# Shaping a minibinder against a bacterial DNA primase

An isoleucine ends the target chain, offering a branched hydrophobic side chain beside a polar backbone. It lies at one edge of a binding site made of helices and loops. The target is DNA primase from Alphaproteobacteria, possibly a single domain of it, and the binder is a 69-residue protein with two helices.

Target sequence: MRRASQAHILPILHRLLPDGRIKGSQYFARNPKRNDKSLGSFSVNFKTGQWADFATNDKGGDLISLCAYLHDLSQKESAQRIAQMVGI

Starting binder: QNHHEEEEEALAMATNLSSLLARAARLMLQPDEEEEESGEAKEKKMRARRKYAKRILTTAINTIIEALA

Here is the predicted structure of the unmutated complex.
């Protein structure tokens, strides 16, 4: 399956949060909205897209909501951004 | 067999991406914009959005097909 790796959610996460690290099924990153200088409080489950910032209690259920949160977008604007990241 | 386990994880991740894209397509099709555009300009924008949503859905379907191949 030559193109299965490009179907993963992880490339989208890398574009949204380029400084993150993988640990198990989680992608840990700094929260860019609050000038977070340490890893550990902002995490995304890259298998489901569920995310949370445990320092602020911001959370969401998918990467569309994450992109909307990070860039202060409507859900529709975020959906378009996500589609563009996949190359659509 | 280890290849079957890798294929199962790839299918699960492809399914999650496909579901995300399907949700994106639904959001593109939402009719509730409060802009005052009317007439042919509005219809042209809606046709473009429907075409884009179809591309997104096609990609979502192909994501699953590729994972099953």
């Amino acid at each position: 399956m030559r193109r299965a790796s490009q179907a993963h959610i992880l490339p989208i996460l890398h574009r949204l949060l380029p400084d993150g690290r993988i640990k198990g099924s989680q992608y840990f990153a700094r929260n860019p909205k609050r000038n977070d200088k340490s890893l550990g409080s902002f995490s995304v489950n890259f298998k489901t897209g569920q995310w949370a910032d445990f320092a602020t209690n911001d959370k969401g259920g998918d990467l569309i909501s994450l992109c909307a949160y990070l860039h202060d977008l409507s859900q529709k604007e975020s959906a378009q951004r996500i589609a563009q990241m996949v190359g659509i | 067999q280890n290849h079957h386990e890798e294929e199962e994880e790839a299918l699960a991740m492809a399914t999650n991406l496909s579901s995300l894209l399907a949700r994106a397509a639904r959001l593109m099709l939402q009719p509730d914009e409060e802009e005052e555009e009317s007439g042919e300009a509005k219809e042209k924008k809606m046709r473009a959005r429907r075409k884009y949503a179809k591309r997104i859905l096609t990609t979502a379907i192909n994501t699953i097909i590729e994972a099953l191949a």

Every structure and binding effect described here is computed, not measured. Each trial alters the incumbent, the best design so far, and is compared with it.

## The periphery and the target's terminus

The first trial changes Glu7 to Lys in helix 1 and Ile64 to Val in helix 2. Predicted binding is stronger, and both changes are kept. Neither position touches the target steadily, before or after. Elsewhere, binder Glu9 gains a salt bridge to target Lys47 while binder Tyr52 loses contacts, so any effect is probably indirect.

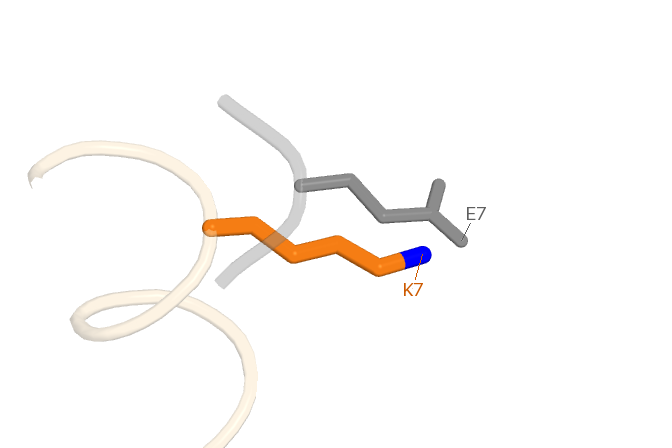
Glu7 to Lys, with no target residue near enough to draw; close-ups show old side chains in gray, new ones in orange and target residues in blue. Throughout, dashed lines are the polar contacts of just the one model drawn; a bond that most other predictions lack is treated as absent in the text.

Changing Arg55 to Gln in helix 2 is predicted to be harmful. Arginine lies against the target's terminal Ile88 and hydrogen-bonds to its backbone. Glutamine only grazes that residue, suggesting that length or positive charge matters here.

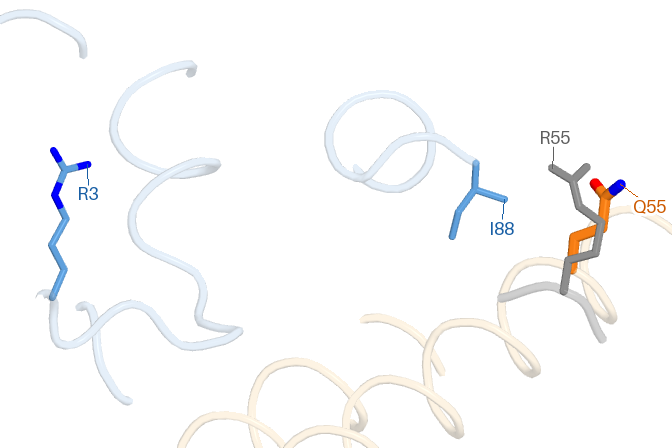
Arg55 to Gln, with target Arg3 and Ile88.

## The first helix and its flanks

With Leu27 changed to Gln in helix 1, predicted affinity is lower. Leucine covers target Ile64, Gln75 and Ala79. Glutamine loses Ile64, as does binder Arg23, and its amide is probably a poor match for this hydrophobic patch.

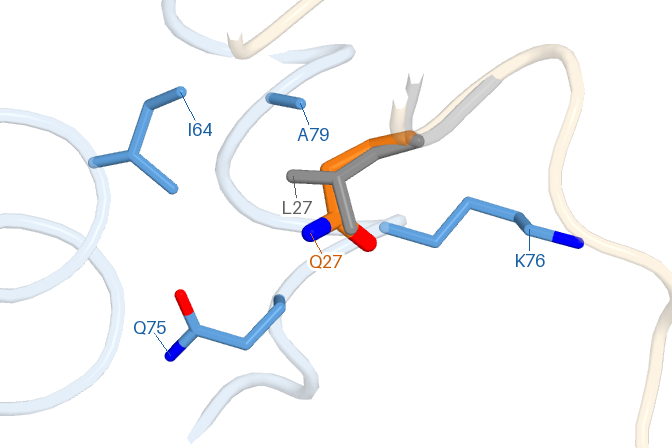
Leu27 to Gln, with target Ile64, Gln75, Lys76 and Ala79.

The next trial combines Ala12 to Val, Gln30 to Met, Tyr52 to Thr and Arg55 to Glu, and scores below the incumbent. Val12 loses target Lys47, Thr52 scarcely reaches target Ile88, and Glu55 gives up the hydrogen bond to that residue. Loop position 30 still bonds to target Lys76 through its backbone, which needs no particular side chain. Any of the losses could contribute.

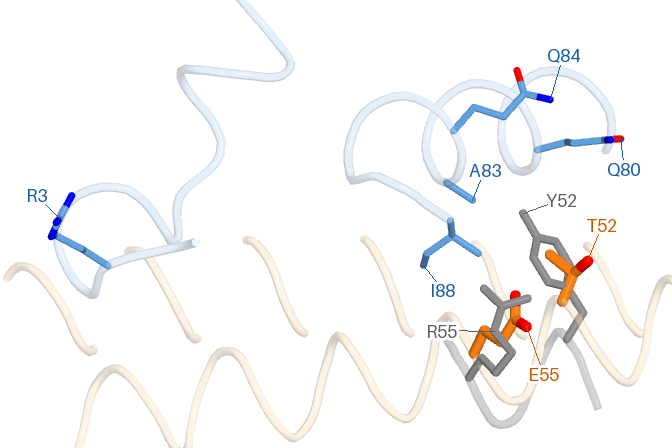
Tyr52 to Thr and Arg55 to Glu, with target Arg3, Gln80, Ala83, Gln84 and Ile88.

Together, Leu17 to Met, Ala24 to Lys, Thr59 to Ser and Glu66 to Asp are predicted to weaken binding greatly. No reliable placement of the binder emerges. In the incumbent, Ala24 faces target Ala79, where a long, charged lysine may not fit, and Thr59 meets target Ile88. No single change can be blamed.

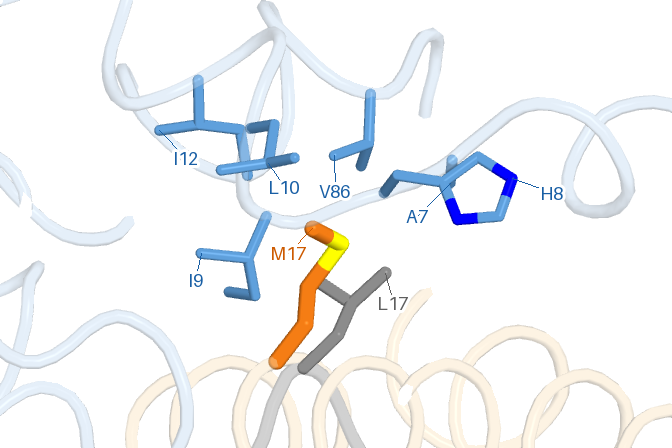
Leu17 to Met, laid onto the earlier design's pose, with target Ala7, His8, Ile9, Leu10, Ile12 and Val86.

Leu17 to Gln, alone, scores far below the incumbent and leaves the complex uncertain. This helix 1 leucine rests against target Ala7, His8 and Ile9. Glutamine is similar in size, so the likely cost is burying a polar group.

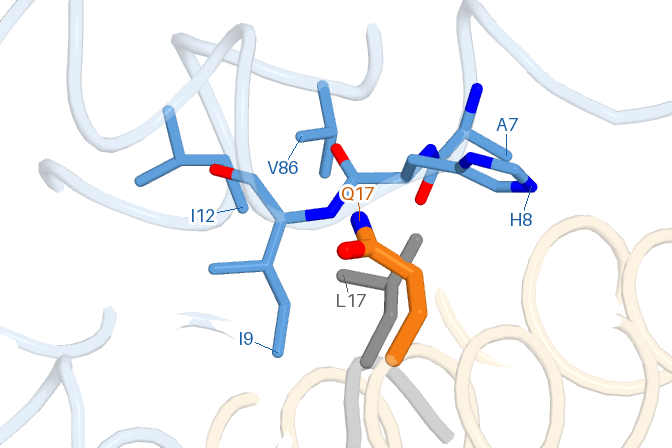
Leu17 to Gln, with target Ala7, His8, Ile9, Ile12 and Val86.

A trial of Leu21 to Ala, Arg23 to Glu, Met28 to Glu and Thr63 to Val gives much weaker predicted binding. The binder has no dependable position. Arg23 normally forms a salt bridge with target Asp62, which glutamate would repel. Glu28 also puts charge where methionine lay across target Lys76, Ala79 and Gln80. Both are plausible causes, though neither is isolated.

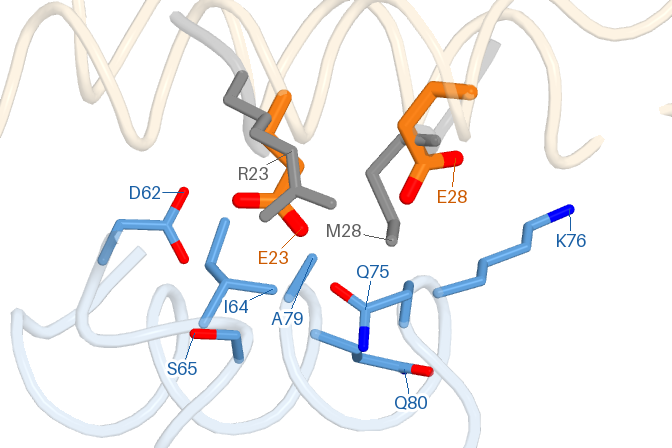
Met28 to Glu and Arg23 to Glu, laid onto the earlier design's pose, with target Asp62, Ile64, Gln75, Lys76, Ala79 and Gln80.

Ala24 to Ile, Leu27 to Tyr, Tyr52 to Trp and Glu66 to Arg are jointly predicted to be very harmful. The first three all gain neighbors, with Ile24 reaching target Ile64 and Ile82. However, binder Arg23 loses its hydrogen bond to target Gln75, and binder Leu20 and Met28 also shed contacts. The added bulk may prevent helix 1 from seating properly.

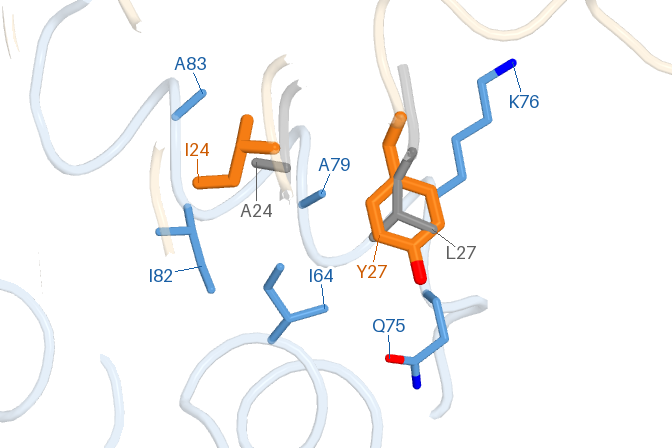
Leu27 to Tyr and Ala24 to Ile, with target Ile64, Gln75, Lys76, Ala79, Ile82 and Ala83.

Predicted affinity is lower for the combination of Leu17 to Met, Gln30 to Ala, Tyr52 to Trp and Glu66 to Asn. Met17 trades target His8 for Ile12. Trp52 spreads over target Gln80, Ala83 and Gln84, while binder Met28 loses target Lys76 and Ala79. Because the complex still forms in the model, Met17 alone is unlikely to explain the earlier loss of a reliable placement.

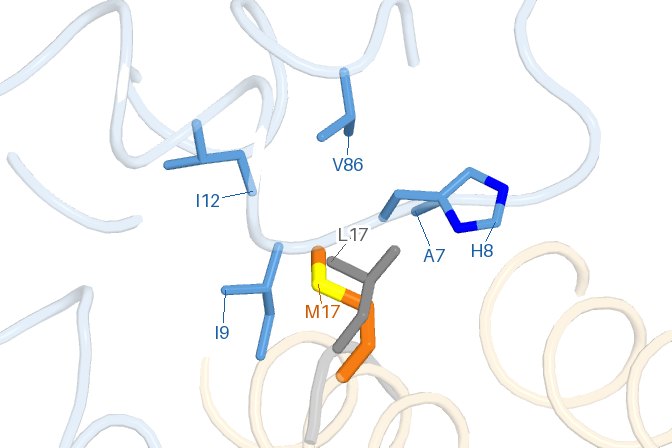
Leu17 to Met, with target Ala7, His8, Ile9, Ile12 and Val86.

Pairing Met13 to Lys with Asn16 to Asp scores far below the incumbent. The modelled arrangement becomes unreliable. In helix 1, Met13 normally touches target Leu10 and Phe46, and Asn16 hydrogen-bonds to the Phe46 backbone. The pair brings charge to a hydrophobic contact and removes a hydrogen-bond donor.

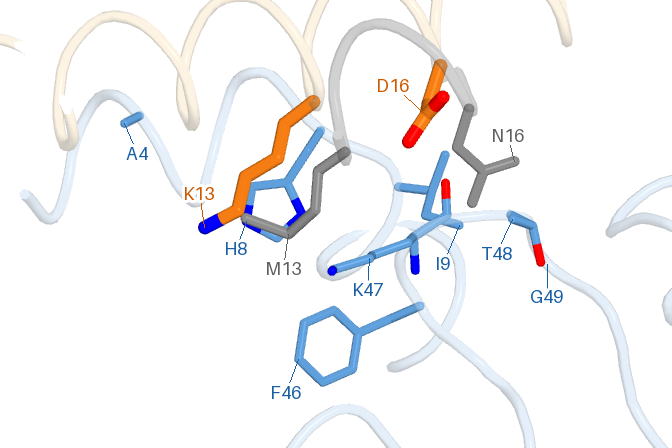
Asn16 to Asp and Met13 to Lys, with target His8, Ile9, Phe46, Lys47 and Thr48.

Leu17 to Lys, Arg23 to Lys, Asn62 to Phe and Thr63 to Arg together make predicted binding much weaker. Again the binder cannot be placed with confidence. Lysine at 17 is a natural suspect given the glutamine result, although Lys23 may also fail to reproduce arginine's bonds to target Asp62 and Gln75.

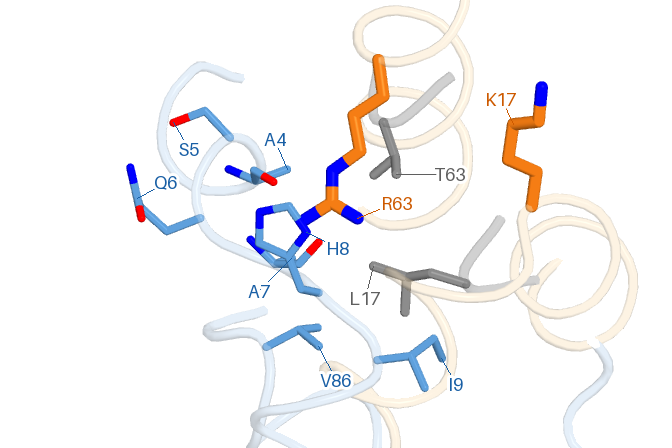
Leu17 to Lys and Thr63 to Arg, laid onto the earlier design's pose, with target Ser5, Ala7, His8, Ile9 and Val86.

## The center of the site

Changing Leu20 to Phe is predicted to weaken binding sharply. Leucine sits in the middle of helix 1's binding face, against target Asp62, Leu63, Ile64 and Ile82. Phenylalanine yields no trustworthy complex, probably because its rigid ring needs more room.

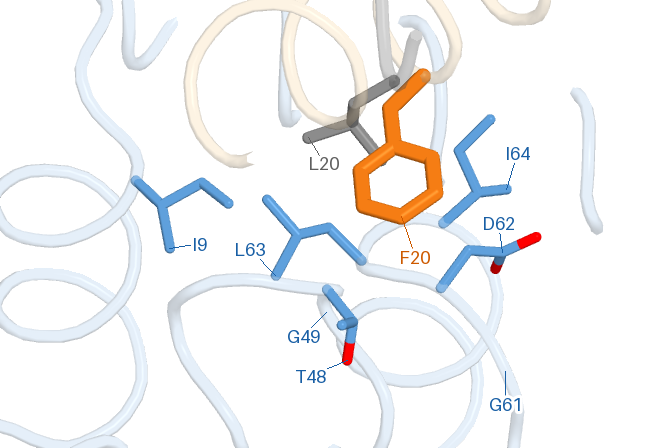
Leu20 to Phe, with target Ile9, Asp62, Leu63 and Ile64.

Changing Leu20 to Val is predicted to strengthen binding, and this design becomes the incumbent. Valine keeps target Leu63 and Ile64 but lets go of Asp62 and Ile82. Read alongside phenylalanine, this suggests a tight space where a compact hydrophobic side chain fits with less strain.

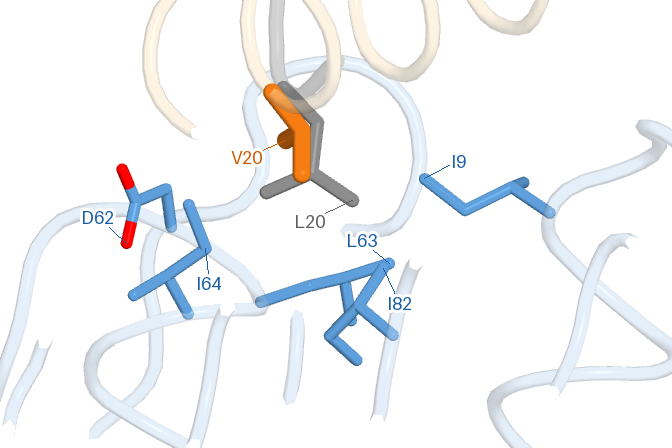
Leu20 to Val, with target Ile9, Asp62, Leu63, Ile64 and Ile82.

Predicted affinity is far lower with Glu9 to Lys, Ala12 to Ser, Ala24 to Arg and Leu27 to Ile. No convincing complex results. Lys9 would replace the salt bridge to target Lys47 with like charges, and Arg24 may crowd target Ala79. Every enlargement of binder position 24 has accompanied a large predicted loss, though always with other changes.

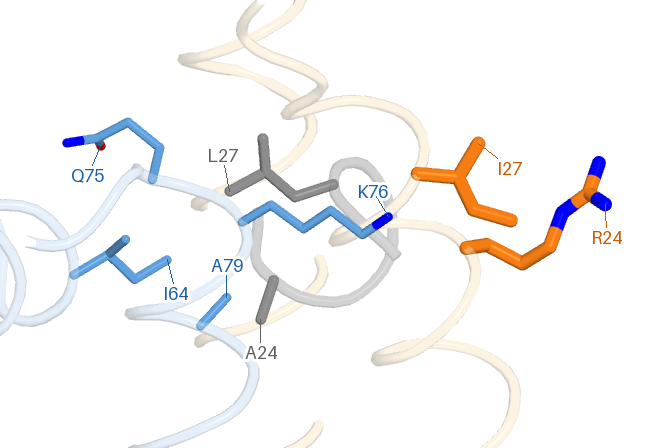
Leu27 to Ile and Ala24 to Arg, with target Ile64, Gln75, Lys76 and Ala79.

## The rim of the site

The set Glu33 to Pro, Met46 to Glu, Thr63 to Ile and Ile65 to Lys is predicted to be helpful, and all four are carried forward. Only Ile63, in helix 2, touches the target steadily, meeting Ser5 where threonine merely brushed Ala7. Binder Leu21 settles against target Val86 and Ile88, and binder Arg49 no longer lies near the like charge of target Lys76. The credit cannot be divided among the changes.

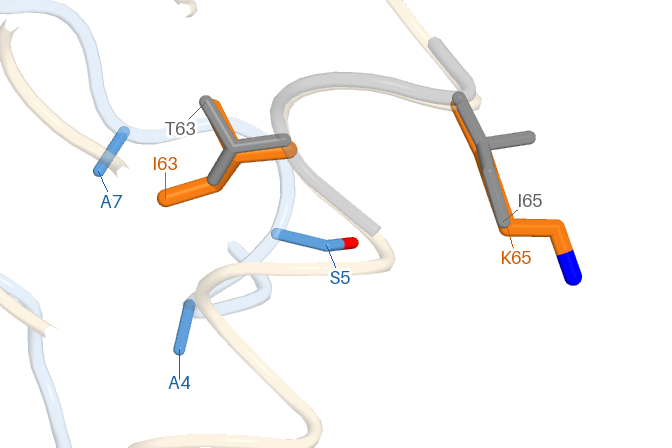
Thr63 to Ile and Ile65 to Lys, with target Ala4, Ser5 and Ala7.

Asn16 to Asp, now alone, is predicted to be very harmful. Aspartate keeps target Lys47 but loses Ile9 and the hydrogen bond to the Phe46 backbone. The two side chains have nearly the same shape, so the likely explanation is that asparagine's amide donates a bond that a carboxylate cannot. The neighboring lysine evidently does not compensate.

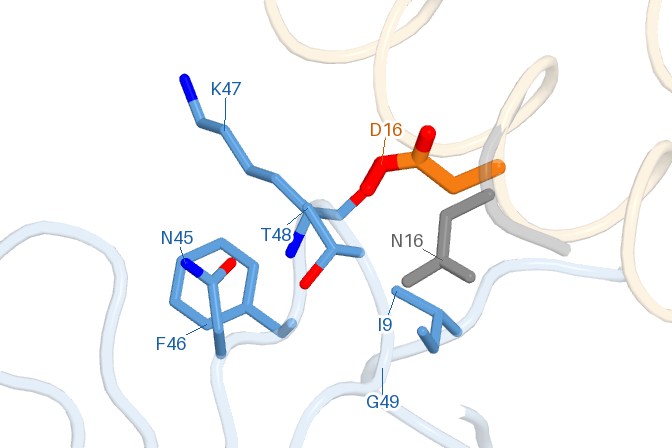
Asn16 to Asp, with target Ile9, Asn45, Phe46, Lys47 and Thr48.

Asn62 to Gln in helix 2 is predicted to be harmless, scoring about level with the incumbent, which stays. The longer side chain makes fuller contact with target Ser5, but this peripheral touch appears to add little.

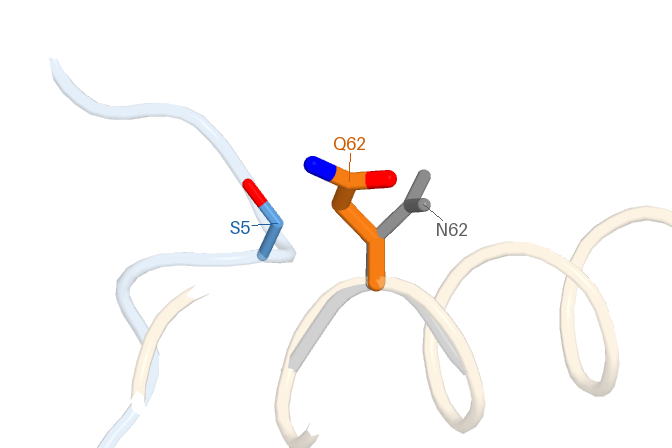
Asn62 to Gln, with target Ser5.

## What the target asks of a binder

The best design carries Lys7, Val20, Pro33, Glu46, Ile63, Val64 and Lys65. It scores far above the starting binder, and its interface is predicted with confidence.

Final binder: QNHHEEKEEALAMATNLSSVLARAARLMLQPDPEEEESGEAKEKKERARRKYAKRILTTAINIVKEALA

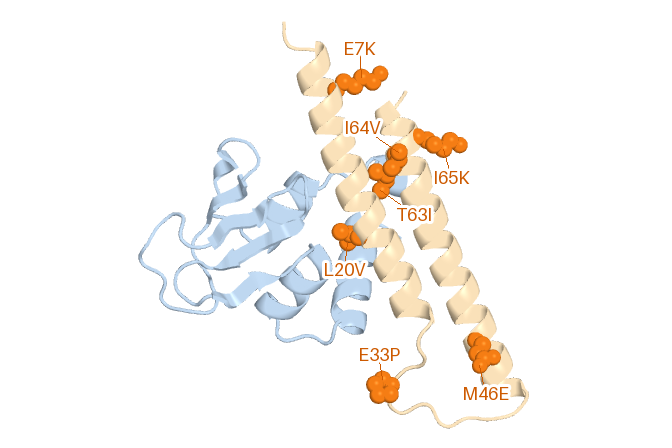
The final complex, with the target in pale blue, the binder in pale orange and side chains that differ from the start as orange spheres.

The predictions favor a closely fitted hydrophobic stripe along helix 1. The clearest preferences are leucine at 17 beside target Ala7 and His8, compact valine at 20 against target Leu63 and Ile64, and leucine at 27 over target Ile64 and Ala79. Binder Met13, Ala24 and Met28 complete the stripe, although they are tested only in combinations.

Polar groups are favored where they have specific partners. Binder Asn16 bonds to the backbone of target Phe46, and, on less direct evidence, binder Arg23 suits target Asp62 and binder Glu9 suits target Lys47. On helix 2, Tyr52, Arg55, Ile56 and Thr59 surround the target's terminal Ile88, with arginine preferred to glutamine at 55.

The predictions argue against polar or charged groups within the stripe, an aromatic ring at 20, aspartate at 16 and, more tentatively, added bulk at 24 or reversed charges at the salt bridges. On this surface, fit appears to matter more than the number of neighbors a side chain touches.